An arginine on a helix of the target, a DUF465 domain-containing protein from Pseudomonadota, sat where the CDR1 and CDR3 loops of a nanobody met, making backbone hydrogen bonds with both. Like every structure and binding outcome here, that arrangement came from prediction, not measurement.

Target sequence: MTEEEMRKRLEALRLEHRDLDVAIDALSANGVADQLQVARLKKRKLLLRDQISMLEDYLIPDIIA

Starting nanobody: EVQLVESGGGLVQPGGSLRLSCAASGRISRIGAMAWYRQAPGKGRELVAGIDIDGDTLYADSVKGRFTISRDNAKNTLYLQMNSLRPEDTAVYYCAAAKISSLARILRSESYVSYWGQGTLVTVSS

Predicted starting complex, target first:
Amino acid sequence: MTEEEMRKRLEALRLEHRDLDVAIDALSANGVADQLQVARLKKRKLLLRDQISMLEDYLIPDIIA
Amino acid sequence: EVQLVESGGGLVQPGGSLRLSCAASGRISRIGAMAWYRQAPGKGRELVAGIDIDGDTLYADSVKGRFTISRDNAKNTLYLQMNSLRPEDTAVYYCAAAKISSLARILRSESYVSYWGQGTLVTVSS
Repeated sequence: MTEEEMRKRLEALRLEHRDLDVAIDALSANGVADQLQVARLKKRKLLLRDQISMLEDYLIPDIIA
Repeated sequence: EVQLVESGGGLVQPGGSLRLSCAASGRISRIGAMAWYRQAPGKGRELVAGIDIDGDTLYADSVKGRFTISRDNAKNTLYLQMNSLRPEDTAVYYCAAAKISSLARILRSESYVSYWGQGTLVTVSS
């Protein structure tokens, strides 16, 4: 995977993470949300966070530079 | 590009409150952690508060218990609620965003910040 491909992947993962964050907040505010559905979304969000962290570690010199 | 625009600064008496807002626009997919910095006259810029991608927060010791950072990802907006303001809080407050998700690196150096707002002046004076 090229460096440019990794940057594009990182941006896609961050967007999905933000979208899940918004969805989880909206479902939680409803008060009648399915707790299992919210838990599954939270697990997906954590998996995305792990992938984001791994890519950031590889890319840190380019991100800062 | 990412643009950050602060608002909510002004003149307030000691003990008063202000709420700062920072609207993010443009390519927000590049944003990881966000923070507020401040620069008092004649001093260097210092971290006030940060929030990471998971929503975990960090505060400078001088503002703990008085300031609250928060974020609304649906509106792409960062907030700083400032209560119990003191004259030493007088500064230009800057919204900051990093391409990295971790606050630990931003705490060590502002060189990790990729995007800065123009700043909003907060003056605390009787």

That arginine was target Arg14. Nearby, the binder's CDR1 met target Glu11 and Arg18, while its framework reached Arg18, Asp21 and Val22. CDR2 lay against target His17, Arg49 and Ile52, and CDR3 ran from target Glu56 to the largely hydrophobic tail, Ile60 to Ala65. A script chose the substitutions, applying each set to the current lead, which at first was the starting nanobody.

The first variant, p.Ile100Leu, altered a CDR3 residue that rested against target Ile63. Predicted affinity declined from the current lead, and the variant could not be placed reliably on the target. Leucine is as greasy as isoleucine but branches farther from the backbone, so shape may have mattered here.

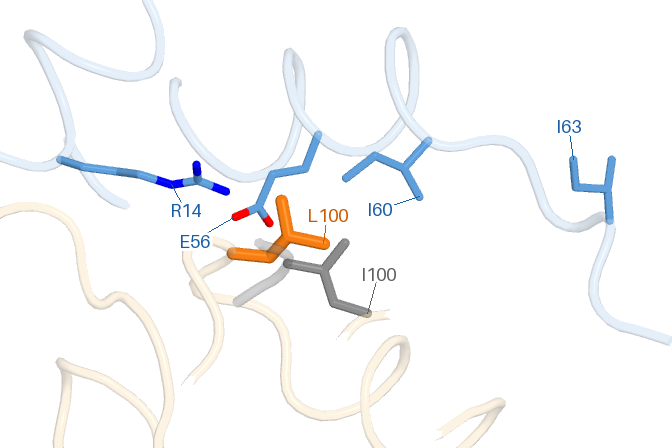
Binder p.Ile100Leu, with the old side chain in gray, the new one in orange, and target Arg14, Glu56, Ile60 and Ile63 in blue. Throughout, dashed lines are the polar contacts of just the one model drawn; the discussion ignores those that don't recur across predictions.

In p.Asp54Thr+p.Ser101Gly, the CDR2 aspartate had formed a salt bridge with target Arg49, and the CDR3 serine had hydrogen-bonded to target Glu56. Modelled binding regressed, with no dependable pose. Threonine lacks the charge and glycine the hydroxyl, so either loss could have been responsible.

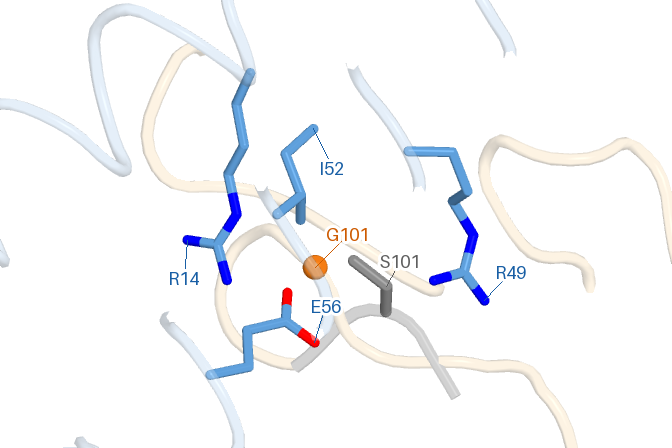
Binder p.Ser101Gly, overlaid on the earlier pose, with target Arg14, Arg49, Ile52 and Glu56.

The variant p.Arg30Ser+p.Lys99Arg changed the residues that made backbone hydrogen bonds with target Arg14. Binder Arg30 had also paired with target Glu11, and binder Lys99 had leaned on target Ile63. The mutant was expected to bind about as well as the current lead, which stayed in place. The Glu11 and Ile63 contacts went, but the backbone bonds survived, as bonds that need no particular side chain can. New CDR3 contacts with target Ile60 and Asp62 may have offset the losses.

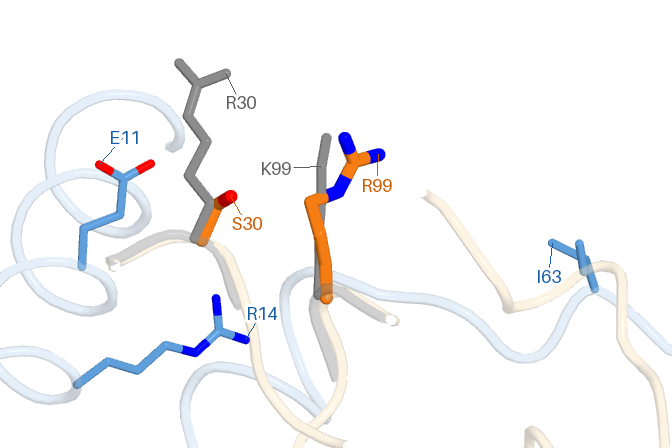
Binder p.Arg30Ser+p.Lys99Arg beside target Glu11, Arg14 and Ile63.

Next came p.Ile28Glu+p.Arg30Gln+p.Gly32Met+p.Ser111Ile. In CDR1, Ile28 had lain against target Arg18, Arg30 had paired with target Glu11, and Gly32 had grazed target Arg14; in CDR3, Ser111 had no steady partner. Adding these substitutions was predicted to weaken binding. No trustworthy pose emerged, though burying a charge at position 28 or crowding the glycine's place could have disturbed CDR1.

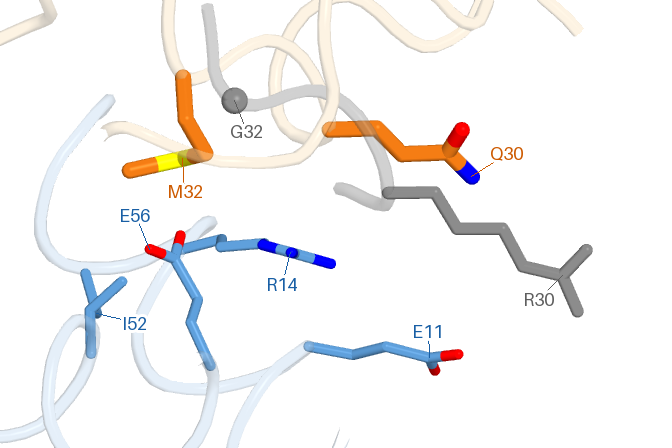
Binder p.Arg30Gln+p.Gly32Met with target Glu11, Arg14, Ile52 and Glu56.

With p.Arg30Ser+p.Ile53Leu, the arginine facing target Glu11 changed alongside a CDR2 isoleucine nestled among target His17, Arg49 and Ile52. Computed affinity was similar to that of the current lead, and the pair was not kept. Binder Ser30 held only its backbone bond, and Leu53 retained target His17 and Ile52 but not Arg49. CDR3 again gained bonds to target Ile60 and Asp62, perhaps compensating.

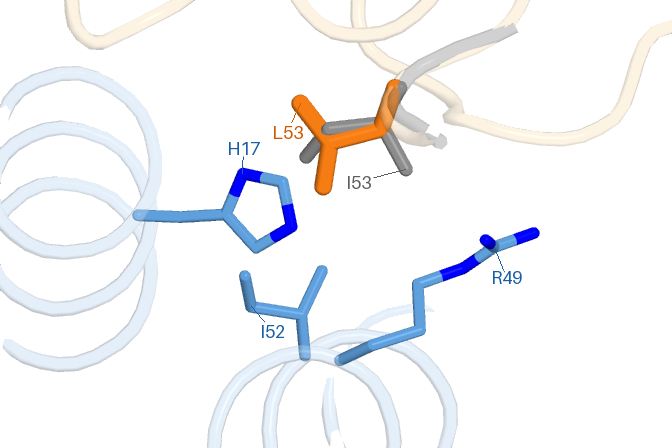
Binder p.Ile53Leu among target His17, Arg49 and Ile52.

The variant p.Ile31Val+p.Asp54Arg+p.Arg105Asp+p.Ser111Phe spanned all three loops. Binder Ile31 had brushed target Arg14, Asp54 had paired with target Arg49, Arg105 had rested on target Ile60, and Ser111 had no lasting contact. Predicted affinity fell, and the placement was uncertain. The charge reversals were plausible culprits, since they would set arginine near target Arg49 and aspartate near target Asp57 and Asp62.

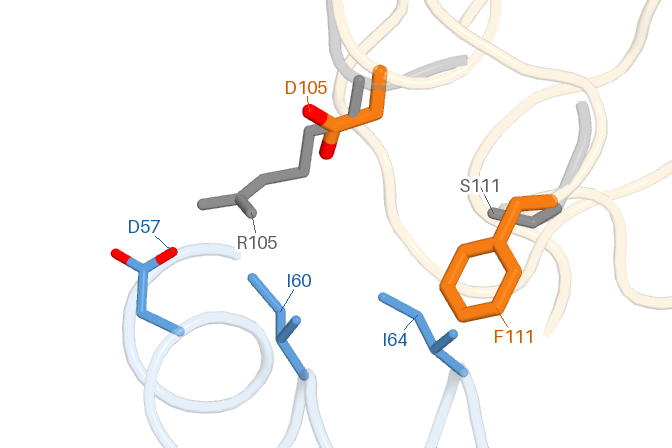
Binder p.Arg105Asp+p.Ser111Phe, overlaid on the earlier pose, with target Asp57, Ile60 and Ile64.

The substitution p.Ile100Thr returned to the CDR3 isoleucine beside target Ile63. Modelled binding improved, and this variant became the current lead. Binder Thr100 only skimmed target Arg14, Glu56 and Ile60, but target Asp62 gained a salt bridge from binder Arg105 and packing from binder Tyr112. Unlike leucine, threonine keeps isoleucine's branch next to the backbone, and that shape in a smaller, polar form may have helped the loop settle.

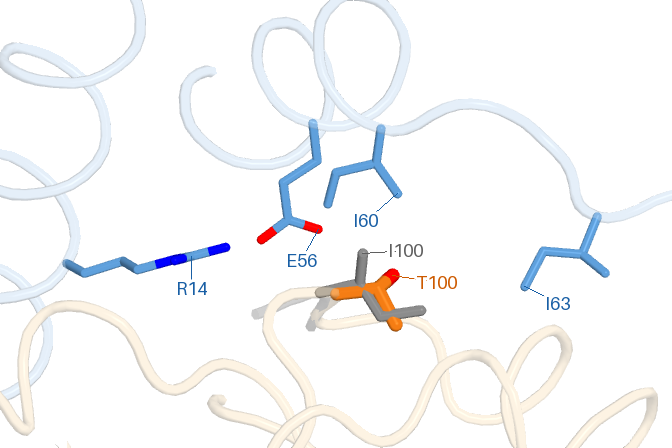
Binder p.Ile100Thr with target Arg14, Glu56, Ile60 and Ile63.

In p.Ile28Thr+p.Arg30Ser+p.Thr100Ile+p.Leu107Ala, the CDR1 residues had contacted target Arg18 and Glu11, binder Thr100 had its light contacts, and Leu107 had no steady one. The mutant was expected to bind less avidly than the current lead. It yielded no reliable pose. Undoing the threonine probably contributed, as might the smaller hydrophobic surface at position 28.

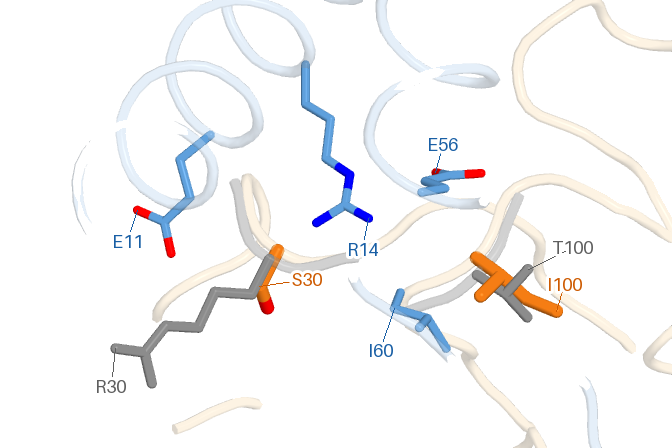
Binder p.Arg30Ser+p.Thr100Ile with target Glu11, Arg14, Glu56 and Ile60.

The variant p.Arg30Ser+p.Ile31Phe+p.Ser111Lys replaced the arginine paired with target Glu11, the isoleucine grazing target Arg14, and a serine that by now lay against target Ile63. Adding these was predicted to tighten binding, and all three were carried forward. Binder Ser30 kept only its backbone bond, Phe31 still just grazed target Arg14, and Lys111 lay against target Ile63. These contacts did not explain the gain, and no single substitution could be credited.

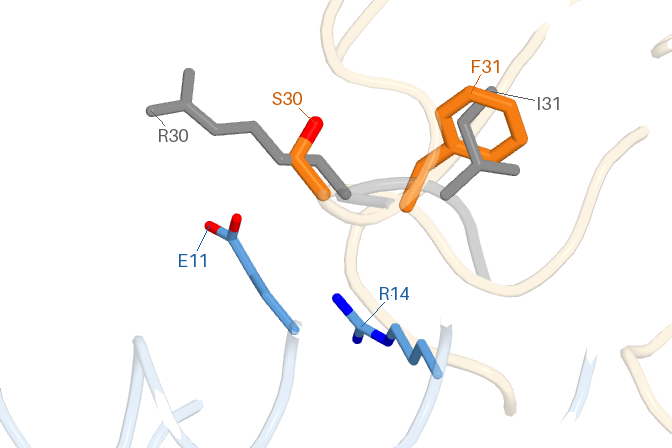
Binder p.Arg30Ser+p.Ile31Phe beside target Glu11 and Arg14.

In p.Ile53Trp+p.Ser101Asp, the isoleucine had fitted among target His17, Arg49 and Ile52, and the serine had bonded to target Glu56. Computed affinity was far lower than that of the current lead, with no convincing placement. Tryptophan may have been too bulky for that niche, and aspartate would have brought a negative charge up to a glutamate.

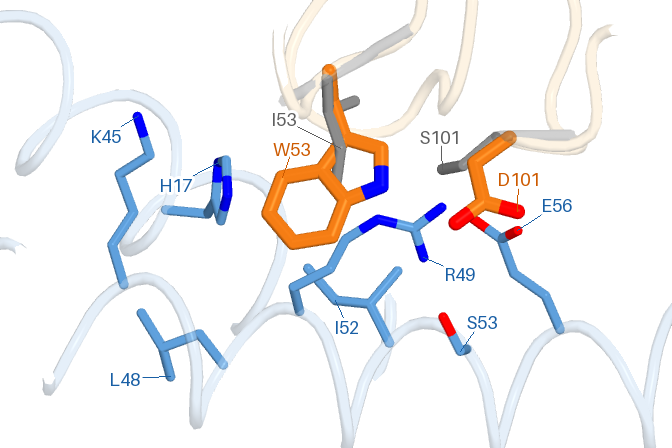
Binder p.Ile53Trp+p.Ser101Asp, overlaid on the earlier pose, with target residues including His17, Arg49, Ile52 and Glu56.

The substitution p.Arg108Phe changed a CDR3 arginine in marginal contact with target Asp62. Predicted affinity declined steeply, and the pose was unresolved. Losing a positive charge near the aspartate may have mattered in this version of the loop, but so faint a contact hardly explained so large a drop.

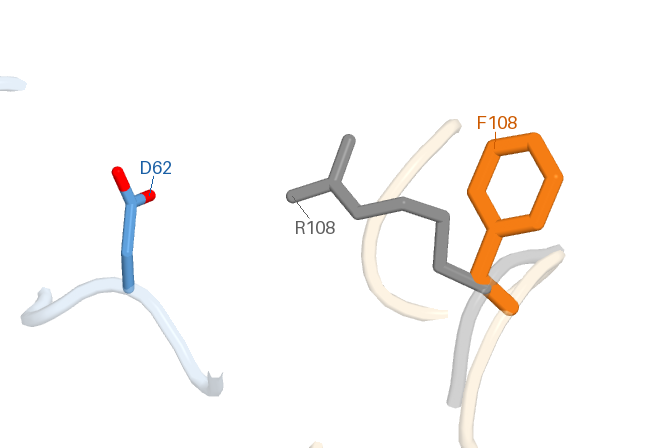
Binder p.Arg108Phe, overlaid on the earlier pose, near target Asp62.

In p.Gly55Ser+p.Lys99Asn, the CDR2 glycine had no regular partner, and the CDR3 lysine had a backbone bond with target Arg14. Modelled binding improved, making this the current lead. Binder Ser55 remained unengaged, while Asn99 kept the backbone bond and added packing against target Ile60. That contact may have helped, although the two substitutions were never separated.

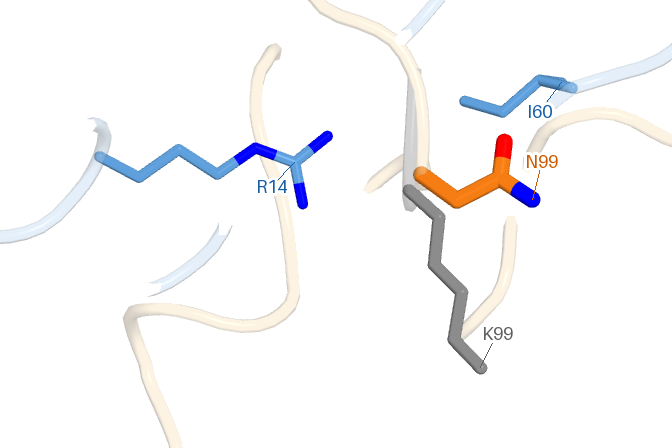
Binder p.Lys99Asn with target Arg14 and Ile60.

The variant p.Ser101Thr+p.Ala104Arg+p.Leu107Arg+p.Arg108Phe altered only CDR3. Binder Ser101 had bonded to target Glu56, Arg108 by now formed a salt bridge with target Asp62, and the other two had no stable contacts. The mutant was expected to bind more avidly, and it became the current lead. Binder Thr101 preserved the bonds to Glu56 and added packing against it, while Phe108 lay across target Ile63, Ile64 and Ala65. The new arginines found no steady partners, and binder Tyr112 lost a hydrogen bond to target Asp62. Since p.Arg108Phe alone had fared badly, its effect apparently depended on context; perhaps the new arginines replaced the charge it removed.

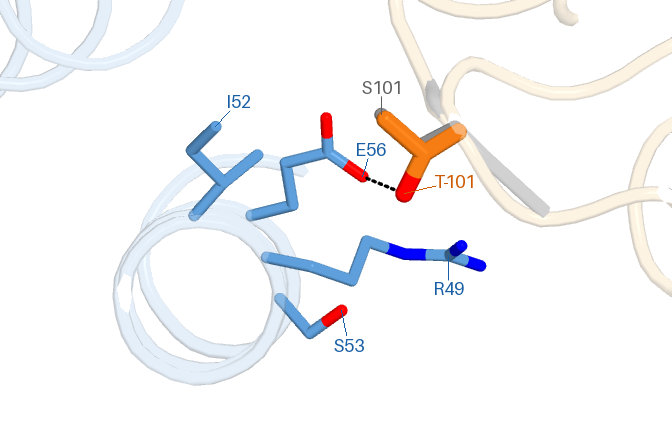
Binder p.Ser101Thr with target Arg49, Ile52, Ser53 and Glu56.

In p.Asp52Glu+p.Asp54Asn+p.Ser109Pro, both CDR2 aspartates had formed salt bridges with target Arg49, Asp54 also bonding to target His17, and the CDR3 serine had brushed target Ile63. Adding these substitutions was predicted to make binding much weaker. No pose could be trusted. Lengthening one acid and neutralizing the other may have spoiled the grip on Arg49, though proline could also have distorted CDR3.

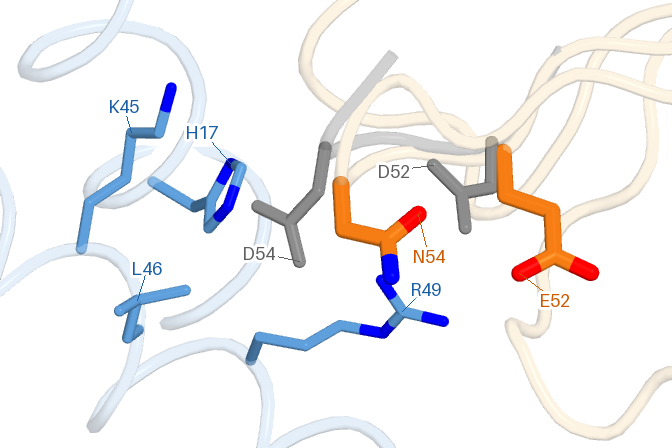
Binder p.Asp52Glu+p.Asp54Asn, overlaid on the earlier pose, with target His17, Lys45, Leu46 and Arg49.

The substitution p.Lys111Phe replaced the lysine lying against target Ile63. Computed affinity was lower than that of the current lead. The ring contacted target Pro61 and Ile63, and other CDR3 residues gained contacts with target Asp57, Pro61 and Ile64. However, binder Asn99 left target Ile60, and binder Arg105 lost its bonds to target Ile60 and Asp62. The rearranged loop had apparently given up more than it gained.

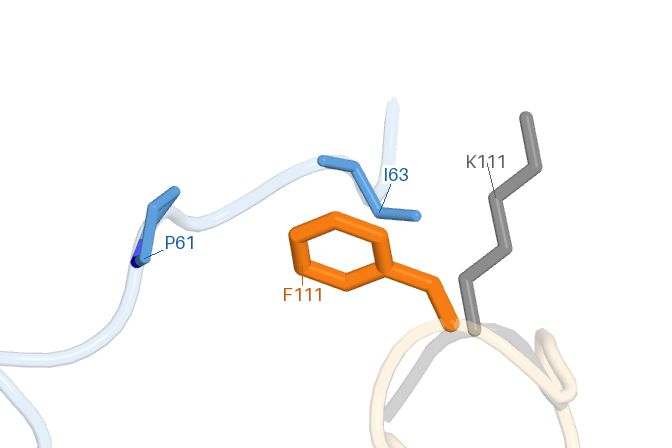
Binder p.Lys111Phe beside target Pro61 and Ile63.

In p.Phe31Tyr+p.Ile53Ser+p.Ser109Ile, the isoleucine had pressed against target His17 and Arg49, while the phenylalanine and serine had only skimmed target Arg14 and Ile63, respectively. Predicted affinity fell sharply, leaving no credible pose. Lost hydrophobic packing at position 53 was a likely cause, since serine is small and polar, but the other changes could not be excluded.

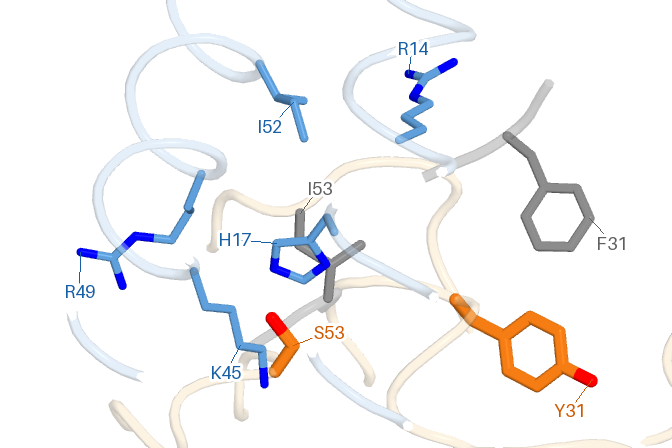
Binder p.Phe31Tyr+p.Ile53Ser with target Arg14, His17, Lys45, Arg49 and Ile52.

The variant p.Ser29Phe+p.Phe31Ile changed lightly engaged CDR1 residues, the serine near target Glu11, Arg14 and Leu15 and the phenylalanine near Arg14. Modelled binding regressed from the current lead. Binder Phe29 settled against target Glu11 and Leu15, and Ile31 grazed target Arg14, but binder Asn99 again lost target Ile60. That loss, or removal of the ring at position 31, may have outweighed the new packing.

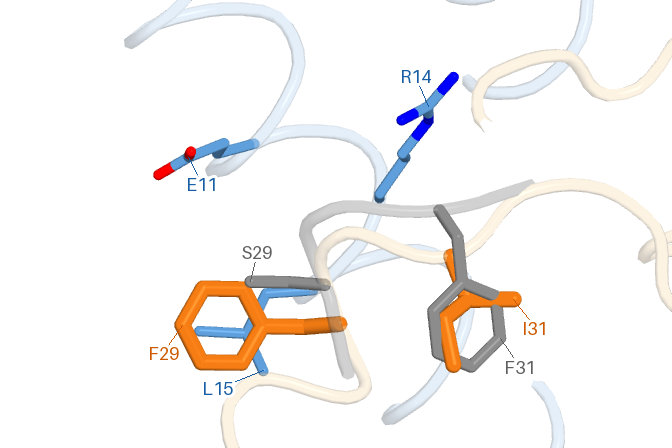
Binder p.Ser29Phe+p.Phe31Ile with target Glu11, Arg14 and Leu15.

The best design overall therefore carried p.Arg30Ser+p.Ile31Phe+p.Gly55Ser+p.Lys99Asn+p.Ile100Thr+p.Ser101Thr+p.Ala104Arg+p.Leu107Arg+p.Arg108Phe+p.Ser111Lys. It was predicted to bind far better than the starting nanobody, with moderate confidence in its modelled interface.

Final sequence: EVQLVESGGGLVQPGGSLRLSCAASGRISSFGAMAWYRQAPGKGRELVAGIDIDSDTLYADSVKGRFTISRDNAKNTLYLQMNSLRPEDTAVYYCAAANTTSLRRIRFSEKYVSYWGQGTLVTVSS

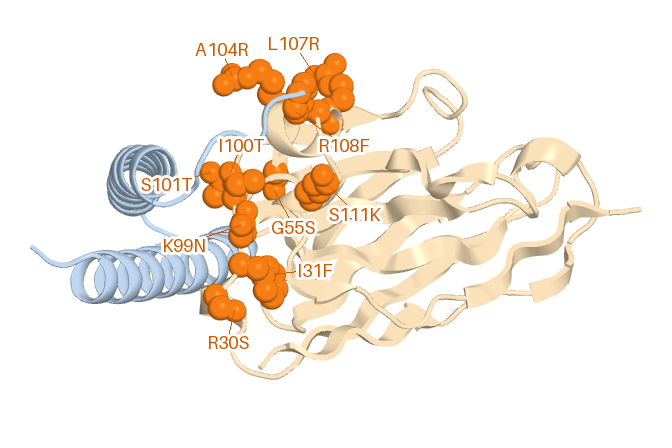
The whole final complex, with the target in pale blue, the binder in pale orange, and side chains that differ from the start as orange spheres.

Along the target's helices, the predictions favored complementary charge around modest hydrophobic packing. Binder Asp52 and Asp54 held target Arg49, with a medium aliphatic side chain at position 53 between them. Binder Arg27 paired with target Glu11 and Ile28 covered target Arg18, while the untested framework residues Asn73, Ala74 and Asn76 met target Arg18, Asp21 and Val22. Binder positions 30 and 99 engaged target Arg14 through backbone bonds, so serine and asparagine sufficed. Small hydroxyl-bearing residues at 100 and 101, both threonine in the best design, suited target Glu56.

At the target's tail, the predictions favored binder Arg105 bonding to Ile60 and Asp62, and binder Lys111 and Tyr112 resting against Ile63. Binder Phe108 suited this hydrophobic stretch only in the company of other substitutions. The predictions disfavored leucine at binder position 100 and phenylalanine at 111. Less certainly, because the changes came in groups, they also argued against altering the CDR2 aspartates, placing very large or small polar residues at 53, replacing Ile28, and putting acids at 101 or 105, where the target was already negatively charged.